Substitutions in a minibinder against a bacterial thioredoxin-like protein

The target was a bacterial thioredoxin-like fold domain-containing protein.

Target sequence: MKAVKLFYQERCPFCKKALRYIEELKEEYPEFQPIEIEMIEETQHPDIADQYDYYYVPTFYVDGVKVHEAGIFKNEMEALLRKVIE

Starting binder sequence: GSVETIKALFADLNLNLKDAVLIIDDKKETETVEVDGKTYTPGFIRASSAKKDKEVSKLAKVLKDKDYSGLAVVRDDKGVMVGVILPVDANQ

In silico complex, binder last:
Amino acid sequence: MKAVKLFYQERCPFCKKALRYIEELKEEYPEFQPIEIEMIEETQHPDIADQYDYYYVPTFYVDGVKVHEAGIFKNEMEALLRKVIE
Amino acid sequence: GSVETIKALFADLNLNLKDAVLIIDDKKETETVEVDGKTYTPGFIRASSAKKDKEVSKLAKVLKDKDYSGLAVVRDDKGVMVGVILPVDANQ
């Protein structure tokens, strides 16, 4: 199972939607339940965020590679989680 | 309403935002922005990048005075700001 890191901001509605989609997809697909996502509120952890090259939140990294930046649709989130468990 | 007030503020600042779509996302329902037939998915600008972007810095300075916290911007593939989204979750 691949490592997943999410950079987000607490007040970001696009980040809140991404988190909601993850919860919904884990309920719909039992194979997604074991996925652990390291969630980093990037304004509170600049020391971690400064090691990564992105411009917008939400941003997802899988095994250290940026796979999505900015708002994400539910079908895009499903595809992302599917690749994580492949 | 509050949309007209924010539009007037942007005009008073004489920012090159008059050609950009301004969206007040009071219901947090905005998922995409359509500009000139192109569809964009917005996001919040990371805090460190916002300091270096002078258009965003001008907006953030003004919005700090109005207690807004956070900006969603949409830039086209040339880096031109084509949309600004203000979530109303800021304390006003």

All structures and changes in binding were predicted by computer, and none was measured at the bench.

The first mutant changed binder Arg46 to Lys. This loop arginine lay against target Ala49, Tyr54 and Tyr55, hydrogen-bonded to the backbone of Ala49, Tyr52 and Tyr54, formed a salt bridge with Asp50 and paired backbones with Tyr55. Predicted affinity rose. Lysine gave up the salt bridge and the Tyr54 hydrogen bond but kept the rest. Binder Ser48 gained a hydrogen bond to target Asp50, while binder Ile45 and Val73 came away from target Tyr56. The shorter side chain may have let the neighboring residues settle more favorably. This mutant became the template, the best design so far and the basis for further substitutions.

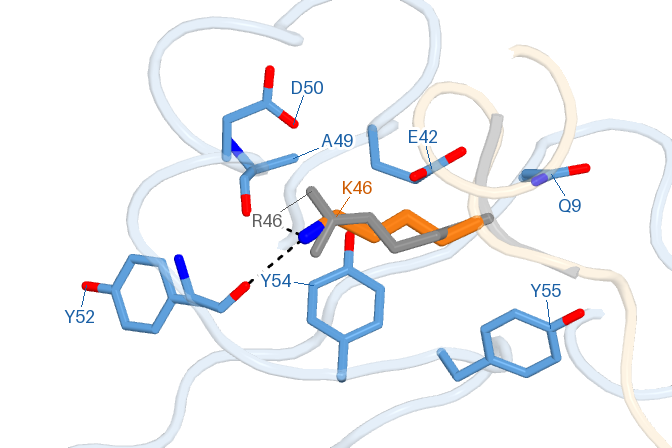
Binder Arg46 (gray) to Lys (orange), with target Gln9, Glu42, Ala49, Asp50, Tyr52, Tyr54 and Tyr55 in blue. Here and below, any dashes link polar atoms that lie close in one sampled model; the discussion ignores those that don't recur across predictions.

The next mutant combined binder Lys28 to Trp, Glu31 to Leu and Pro42 to Tyr. Loop residue Lys28 grazed target Lys17. In the strands, Glu31 rested on target Phe73, and Pro42 met target Phe14 and shared a backbone hydrogen bond with Gly71. Computed binding went down sharply, and the binder could not be placed reliably. Tyrosine may have crowded the proline's site, but the three effects could not be separated.

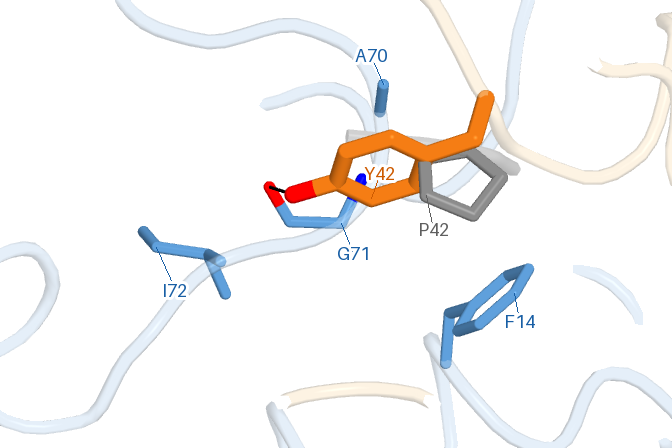
Binder Pro42 to Tyr, beside target Phe14, Ala70, Gly71 and Ile72.

Three binder strand positions were changed together: Thr41 to Ser, Phe44 to Gly and Arg75 to Met. Thr41 touched target Gly71, and Arg75 hydrogen-bonded to target Tyr55 and Tyr56. Phe44 sat against target Gln9, Cys12, Pro13 and Phe14 and paired backbones with Val57. Predicted affinity fell steeply, with no dependable bound structure. Removing the well-surrounded phenyl ring was a plausible cause, though it was not tested alone.

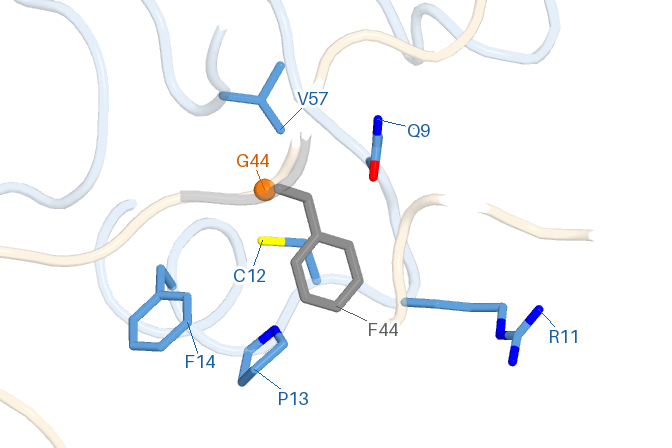
Binder Phe44 to Gly, with target Gln9, Arg11, Cys12, Pro13, Phe14 and Val57.

Another mutant carried binder Pro42 to Leu, Gly43 to Val and Arg75 to Phe. Pro42 engaged target Phe14 and Gly71, and Arg75 target Tyr55 and Tyr56. Gly43 lay just within reach of target Phe14, Tyr56, Val57, Ala70 and Gly71. The modelled interface deteriorated badly, leaving the binder's position uncertain. Two bulkier neighbors might have pushed their strand off the target, and phenylalanine could not supply arginine's side-chain hydrogen bond.

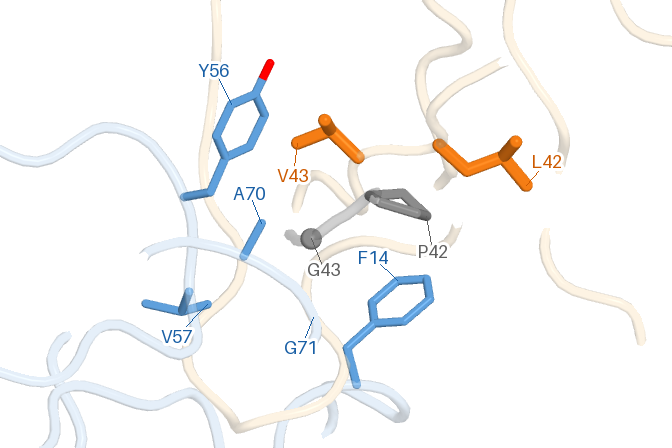
Binder Gly43 to Val and Pro42 to Leu, overlaid on the template's pose, with target Phe14, Tyr56, Val57, Ala70 and Gly71.

Binder Pro42 to Asn, Lys46 to Trp and Val74 to Tyr came next. Pro42 lay on target Phe14, Lys46 bonded to the backbone of target Ala49, Tyr52 and Tyr55, and Val74 brushed target Tyr56. Predicted affinity decreased greatly, and no credible complex emerged. Tryptophan probably could not reproduce the bonds of lysine's amino group, although either other substitution could have contributed.

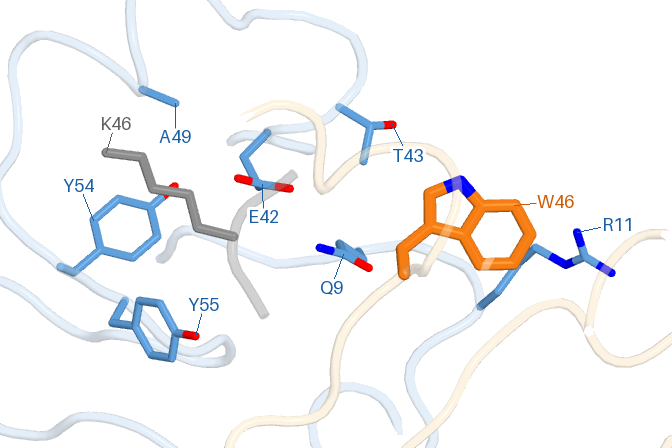
Binder Lys46 to Trp, overlaid on the template's pose, near target Gln9, Glu42, Ala49, Tyr54 and Tyr55.

Binder Glu31, the strand residue resting on target Phe73, was then changed to Arg alone. Computed binding went down. The arginine found no lasting contact with the target, so in this template the charge reversal appeared to cost the Phe73 packing without replacing it.

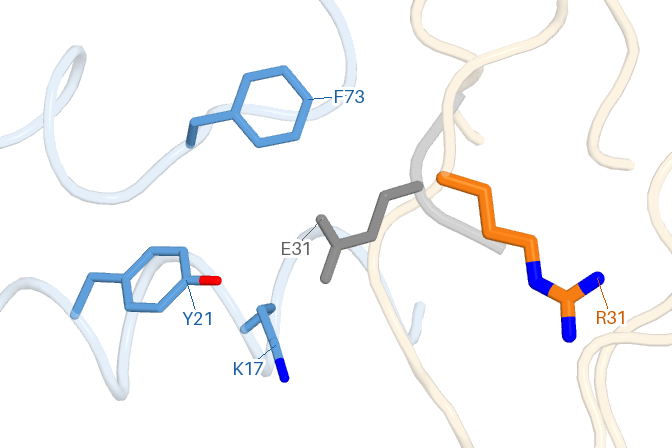
Binder Glu31 to Arg, with target Lys17, Tyr21 and Phe73.

In the binder's first helix, Ser49 to Val replaced a small polar residue lying against target Tyr55. Predicted affinity fell. Valine still touched Tyr55, and binder Ile45 regained target Tyr56. However, hydrogen bonds from binder Asp53 and Arg75 to those two tyrosines disappeared, as did binder Glu31's contact with target Phe73. The branched side chain may have disturbed the polar contacts around the rings.

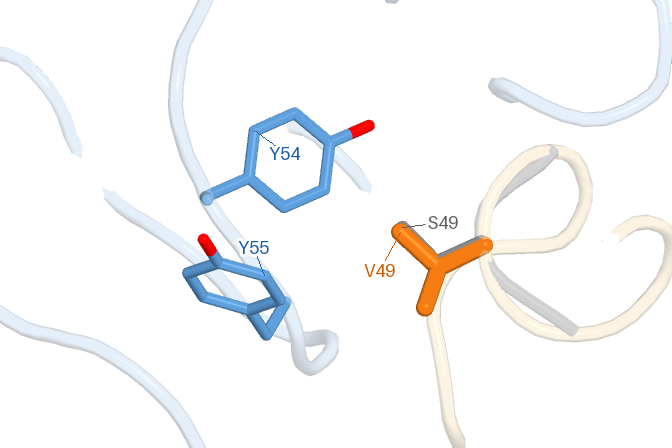
Binder Ser49 to Val, beside target Tyr54 and Tyr55.

Binder Ser69 to Gln lengthened a loop residue that only skimmed target Arg11. Predicted affinity stayed about level, and the template was kept. Glutamine made fuller contact with Arg11, but the meeting of two flexible side chains probably offered little net gain.

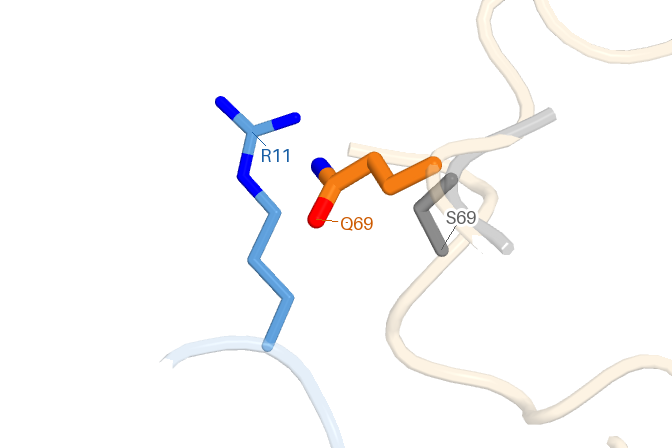
Binder Ser69 to Gln, next to target Arg11.

Binder Gly43 to Glu added a side chain where the strand passed lightly over target Phe14, Tyr56, Val57, Ala70 and Gly71. Computed binding was essentially unchanged, and the substitution was not carried forward. Glutamate lay against target Tyr56 as the binder shifted. Binder Glu31 and Thr41 moved from target Phe73 and Gly71, respectively, onto Phe14. Binder Thr32 also left Phe73, and the backbone of binder Gly70 bonded to target Gln9. The gains and losses seemed to cancel.

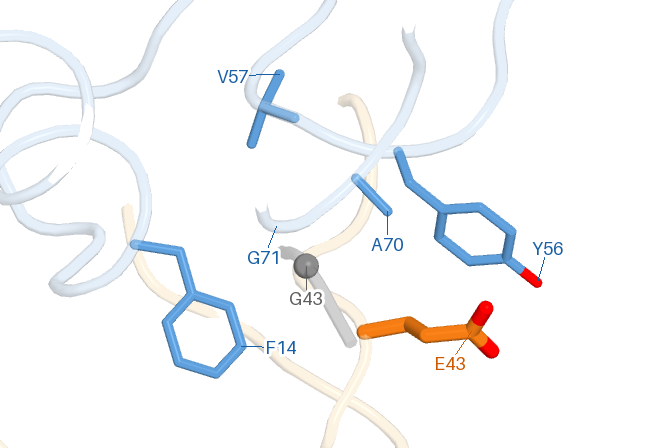
Binder Gly43 to Glu, among target Phe14, Tyr56, Val57, Ala70 and Gly71.

The same binder position, with its glancing contacts around target Phe14 and Tyr56, was tested with Gly43 to Ile. Predicted affinity decreased sharply, and the binder had no well-defined placement. Since glutamate had been tolerated, size alone was an unlikely explanation. Isoleucine branches right beside the backbone and may have been unable to turn its bulk away, as might also have been true of the earlier valine here.

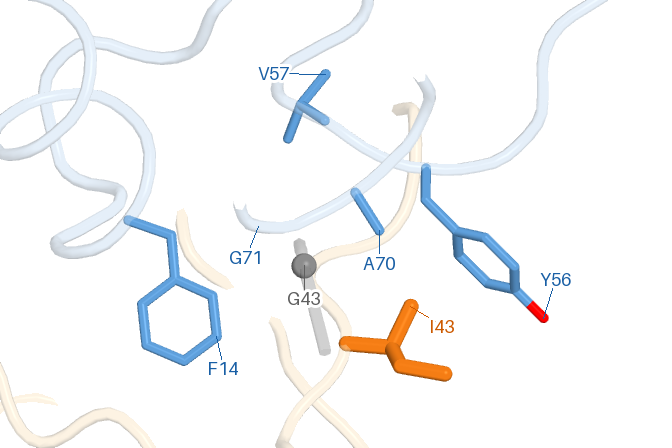
Binder Gly43 to Ile, among target Phe14, Tyr56, Val57, Ala70 and Gly71.

A triple mutant joined binder Pro42 to Asp, Phe44 to Gln and Ser69 to Gln. Pro42 and Phe44 both touched target Phe14, with Phe44 also covering Cys12 and Pro13, while Ser69 lay near target Arg11. The modelled interface deteriorated severely, and its contacts could not be trusted. Ser69 to Gln had been neutral alone, so the likelier cause was placing two polar groups on a largely nonpolar patch.

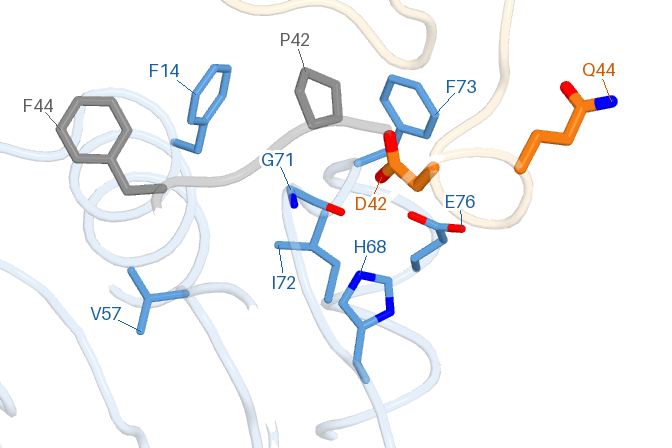
Binder Phe44 to Gln and Pro42 to Asp, overlaid on the template's pose, near target Phe14, Val57, Gly71, Ile72 and Phe73.

Binder Thr30 to Trp enlarged a strand residue in marginal contact with target Phe14 and Lys17. Predicted affinity decreased. Tryptophan touched the same two residues just as faintly, so the contacts did not explain the decline.

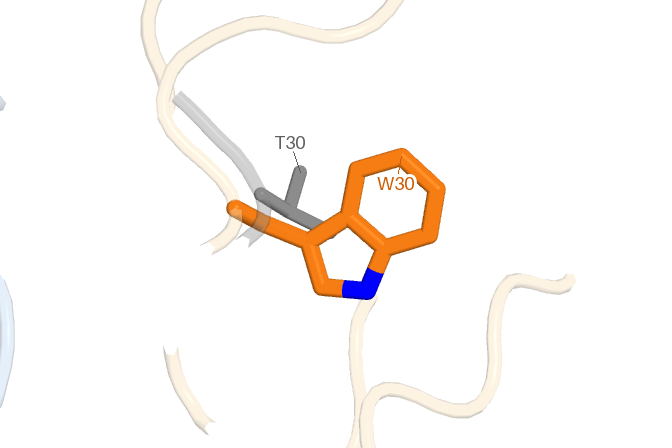
Binder Thr30 to Trp, with no target residue near enough to be drawn.

Binder Lys46 to Ile replaced the residue that lay along target Ala49, Tyr54 and Tyr55 and reached the backbone of Ala49 and Tyr52 with its tip. Computed binding went down steeply, and no reliable arrangement of the two chains was found. Isoleucine lacks the length, positive charge and side-chain hydrogen-bond donors shared by lysine and arginine, which probably suited this target loop's carbonyl oxygens.

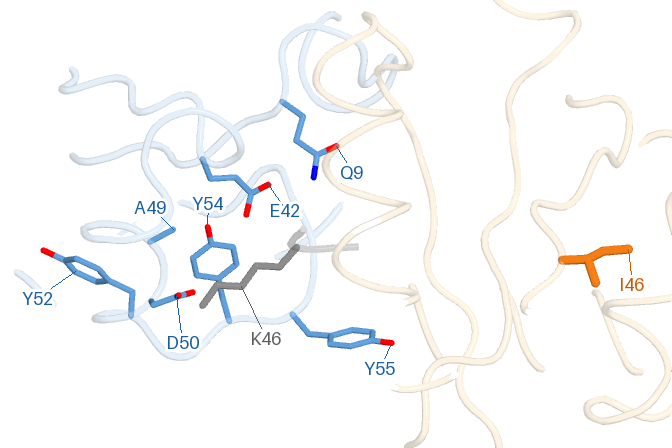
Binder Lys46 to Ile, overlaid on the template's pose, near target Ala49, Asp50, Tyr52, Tyr54 and Tyr55.

The next mutant combined binder Asp26 to Glu, Glu31 to Arg and Val62 to Gln. Glu31 rested on target Phe73, while Asp26, in a loop, and Val62, in the second helix, had no persistent target contact. Predicted affinity rose greatly, and this mutant became the template.

The binder had shifted. Glu26 formed a salt bridge with target Lys17, hydrogen-bonded to Tyr21 and touched Phe73. Arg31 lay across target Phe14, Gly71 and Phe73 and bonded to the backbone of Ile72, while binder Gln62 stayed out of the interface. Binder Glu4 also paired with target Lys17, and binder Ile6 and Leu22 reached target Pro13. In exchange, binder Thr32 left target Phe73, and binder Thr41 and Pro42 lost their links to target Gly71. Because Arg31 alone had been unfavorable, its value seemed to depend on its companions, perhaps on glutamate's longer reach at position 26.

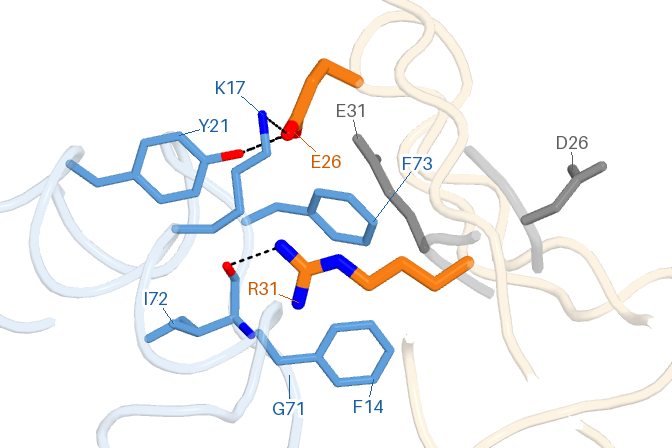
Binder Glu31 to Arg and Asp26 to Glu, with target Phe14, Lys17, Tyr21, Gly71, Ile72 and Phe73.

On the new template, binder Arg75 to Lys altered a strand residue that hydrogen-bonded to target Tyr56. Predicted affinity fell markedly. Lysine engaged target Tyr55 instead, and the binder moved. New contacts appeared, including a salt bridge from binder Glu26 to target Lys16, but binder Glu4 lost target Lys17, and binder Ile6 and Leu22 lost target Pro13. With the charge unchanged, arginine's reach or hydrogen-bonding geometry seemed to be what mattered.

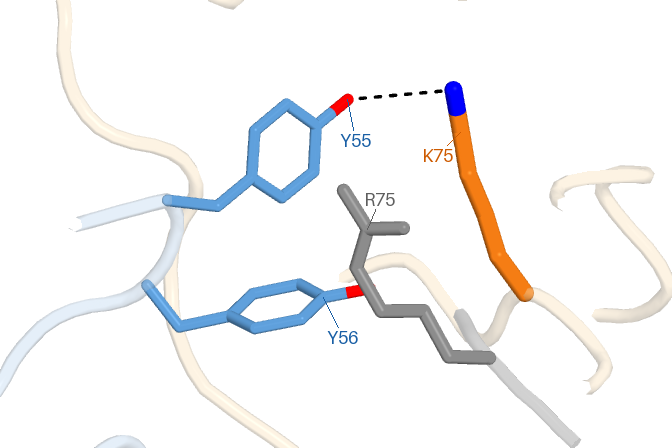
Binder Arg75 to Lys, with the template overlaid on the mutant's pose, beside target Tyr55 and Tyr56.

Binder Ile45 to Ser changed a loop residue that nestled against target Tyr55 and Tyr56 and bonded through its backbone to Gln9. The modelled interface deteriorated greatly, with no convincing docked position. Serine could in principle make the same backbone bond, so the loss of nonpolar surface against the tyrosines was the more likely cause.

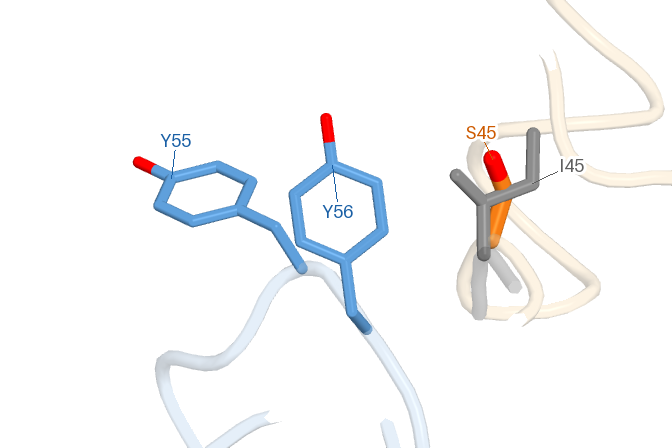
Binder Ile45 to Ser, with target Tyr55 and Tyr56.

Binder Arg31 to Asn replaced the side chain spanning target Phe14, Gly71, Ile72 and Phe73. Computed binding went down by a wide margin. Asparagine hydrogen-bonded to target Lys17 instead, and the binder shifted. It recovered earlier contacts with target Gly71 and Tyr55 but lost those that binder Glu4 made with target Lys17 and binder Ile6 and Leu22 with target Pro13. This suggested that arginine's long, flat-tipped side chain helped hold the newer orientation.

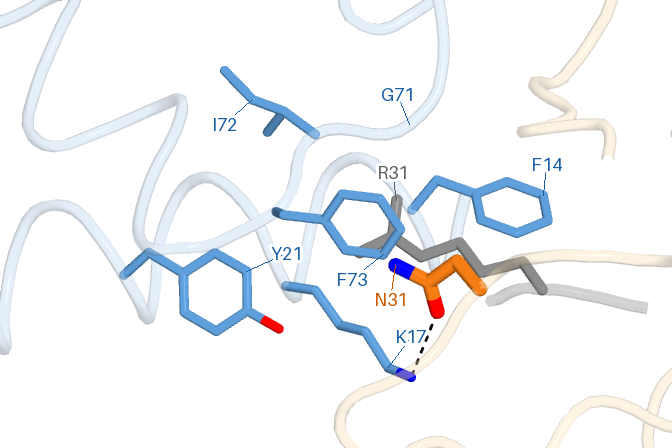
Binder Arg31 to Asn, with target Phe14, Lys17, Tyr21, Gly71, Ile72 and Phe73.

Binder Phe44 to Glu, Lys46 to Gly and Ala47 to Lys were made together. Phe44 covered target Cys12, Pro13 and Phe14. Lys46 held the target loop from Ala49 to Tyr55, in this template also forming a salt bridge with Asp50, and helix residue Ala47 met target Glu42 and Thr43. There was a large decrease in predicted affinity, and the bound geometry was unresolved. Putting a charge on the nonpolar patch and removing the lysine side chain were both plausible causes.

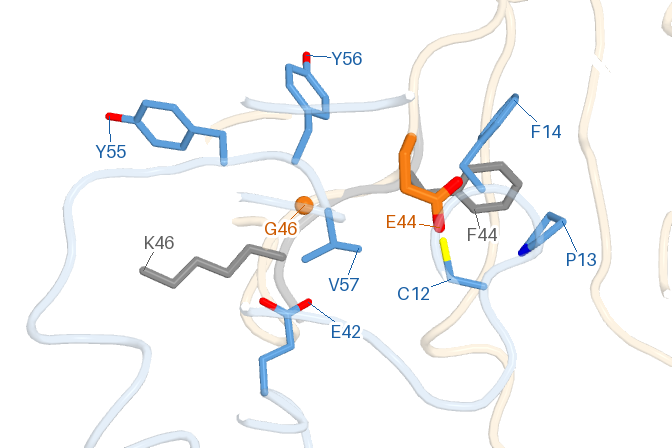
Binder Lys46 to Gly and Phe44 to Glu, with target Cys12, Pro13, Phe14, Glu42, Tyr55, Tyr56 and Val57.

Binder Glu26 to Asp, Arg31 to Glu and Lys46 to Arg restored three starting residues. Glu26 had engaged target Lys17, Tyr21 and Phe73, Arg31 the target surface around Phe14 and Phe73, and Lys46 the target loop around Asp50. Predicted affinity fell heavily, and no trustworthy complex was obtained. This mutant differed from the starting binder only by Val62 to Gln, so that substitution alone was unlikely to explain the earlier gain.

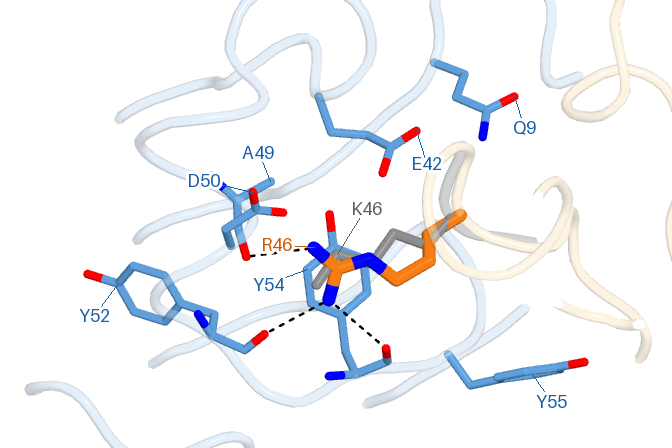
Binder Lys46 to Arg, with target Gln9, Glu42, Ala49, Asp50, Tyr52, Tyr54 and Tyr55.

The best design overall carried Asp26 to Glu, Glu31 to Arg, Arg46 to Lys and Val62 to Gln. Its predicted affinity was far above that of the starting binder, and its interface was modelled with confidence.

Final binder sequence: GSVETIKALFADLNLNLKDAVLIIDEKKETRTVEVDGKTYTPGFIKASSAKKDKEVSKLAKQLKDKDYSGLAVVRDDKGVMVGVILPVDANQ

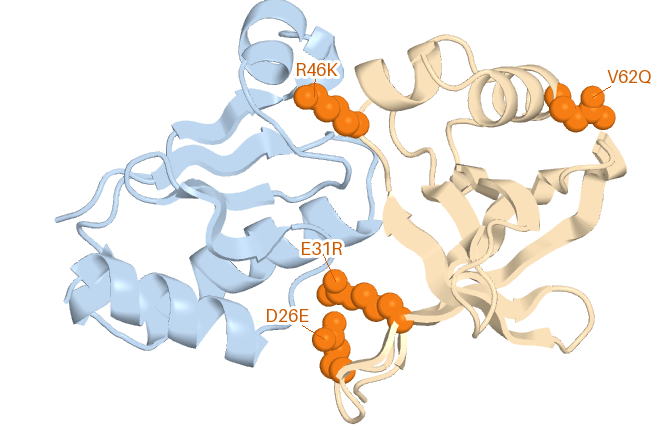
The whole final complex, with the target in pale blue, the binder in pale orange and the side chains that differ from the start as orange spheres.

The predictions favored an interface centered on binder positions 44 to 46, with backbone hydrogen bonds to target Val57, Gln9 and Tyr55. The preferred side chains were an aromatic ring at 44 against target Cys12, Pro13 and Phe14, a nonpolar group at 45 against target Tyr55 and Tyr56, and a long, positive hydrogen-bond donor at 46 for the target loop around Asp50. Lysine was preferred to arginine at 46 in the starting design, whereas arginine was strongly preferred to lysine at binder position 75, beside target Tyr56. The predictions also favored glutamate at binder position 26, facing target Lys17 and Tyr21, together with arginine at 31 across target Phe14 and Phe73, although that arginine was unfavorable when introduced alone.

Among single binder substitutions, the predictions disfavored branching next to the backbone at 43 and 49, a small polar residue at 45, a nonpolar one at 46, tryptophan at 30 and shortening Arg31 to asparagine. Every mutant that replaced binder Pro42 or Phe44 also had much lower predicted affinity, though these positions were only changed in combinations. Extra contact from Glu43 or Gln69 on the binder brought no computed benefit.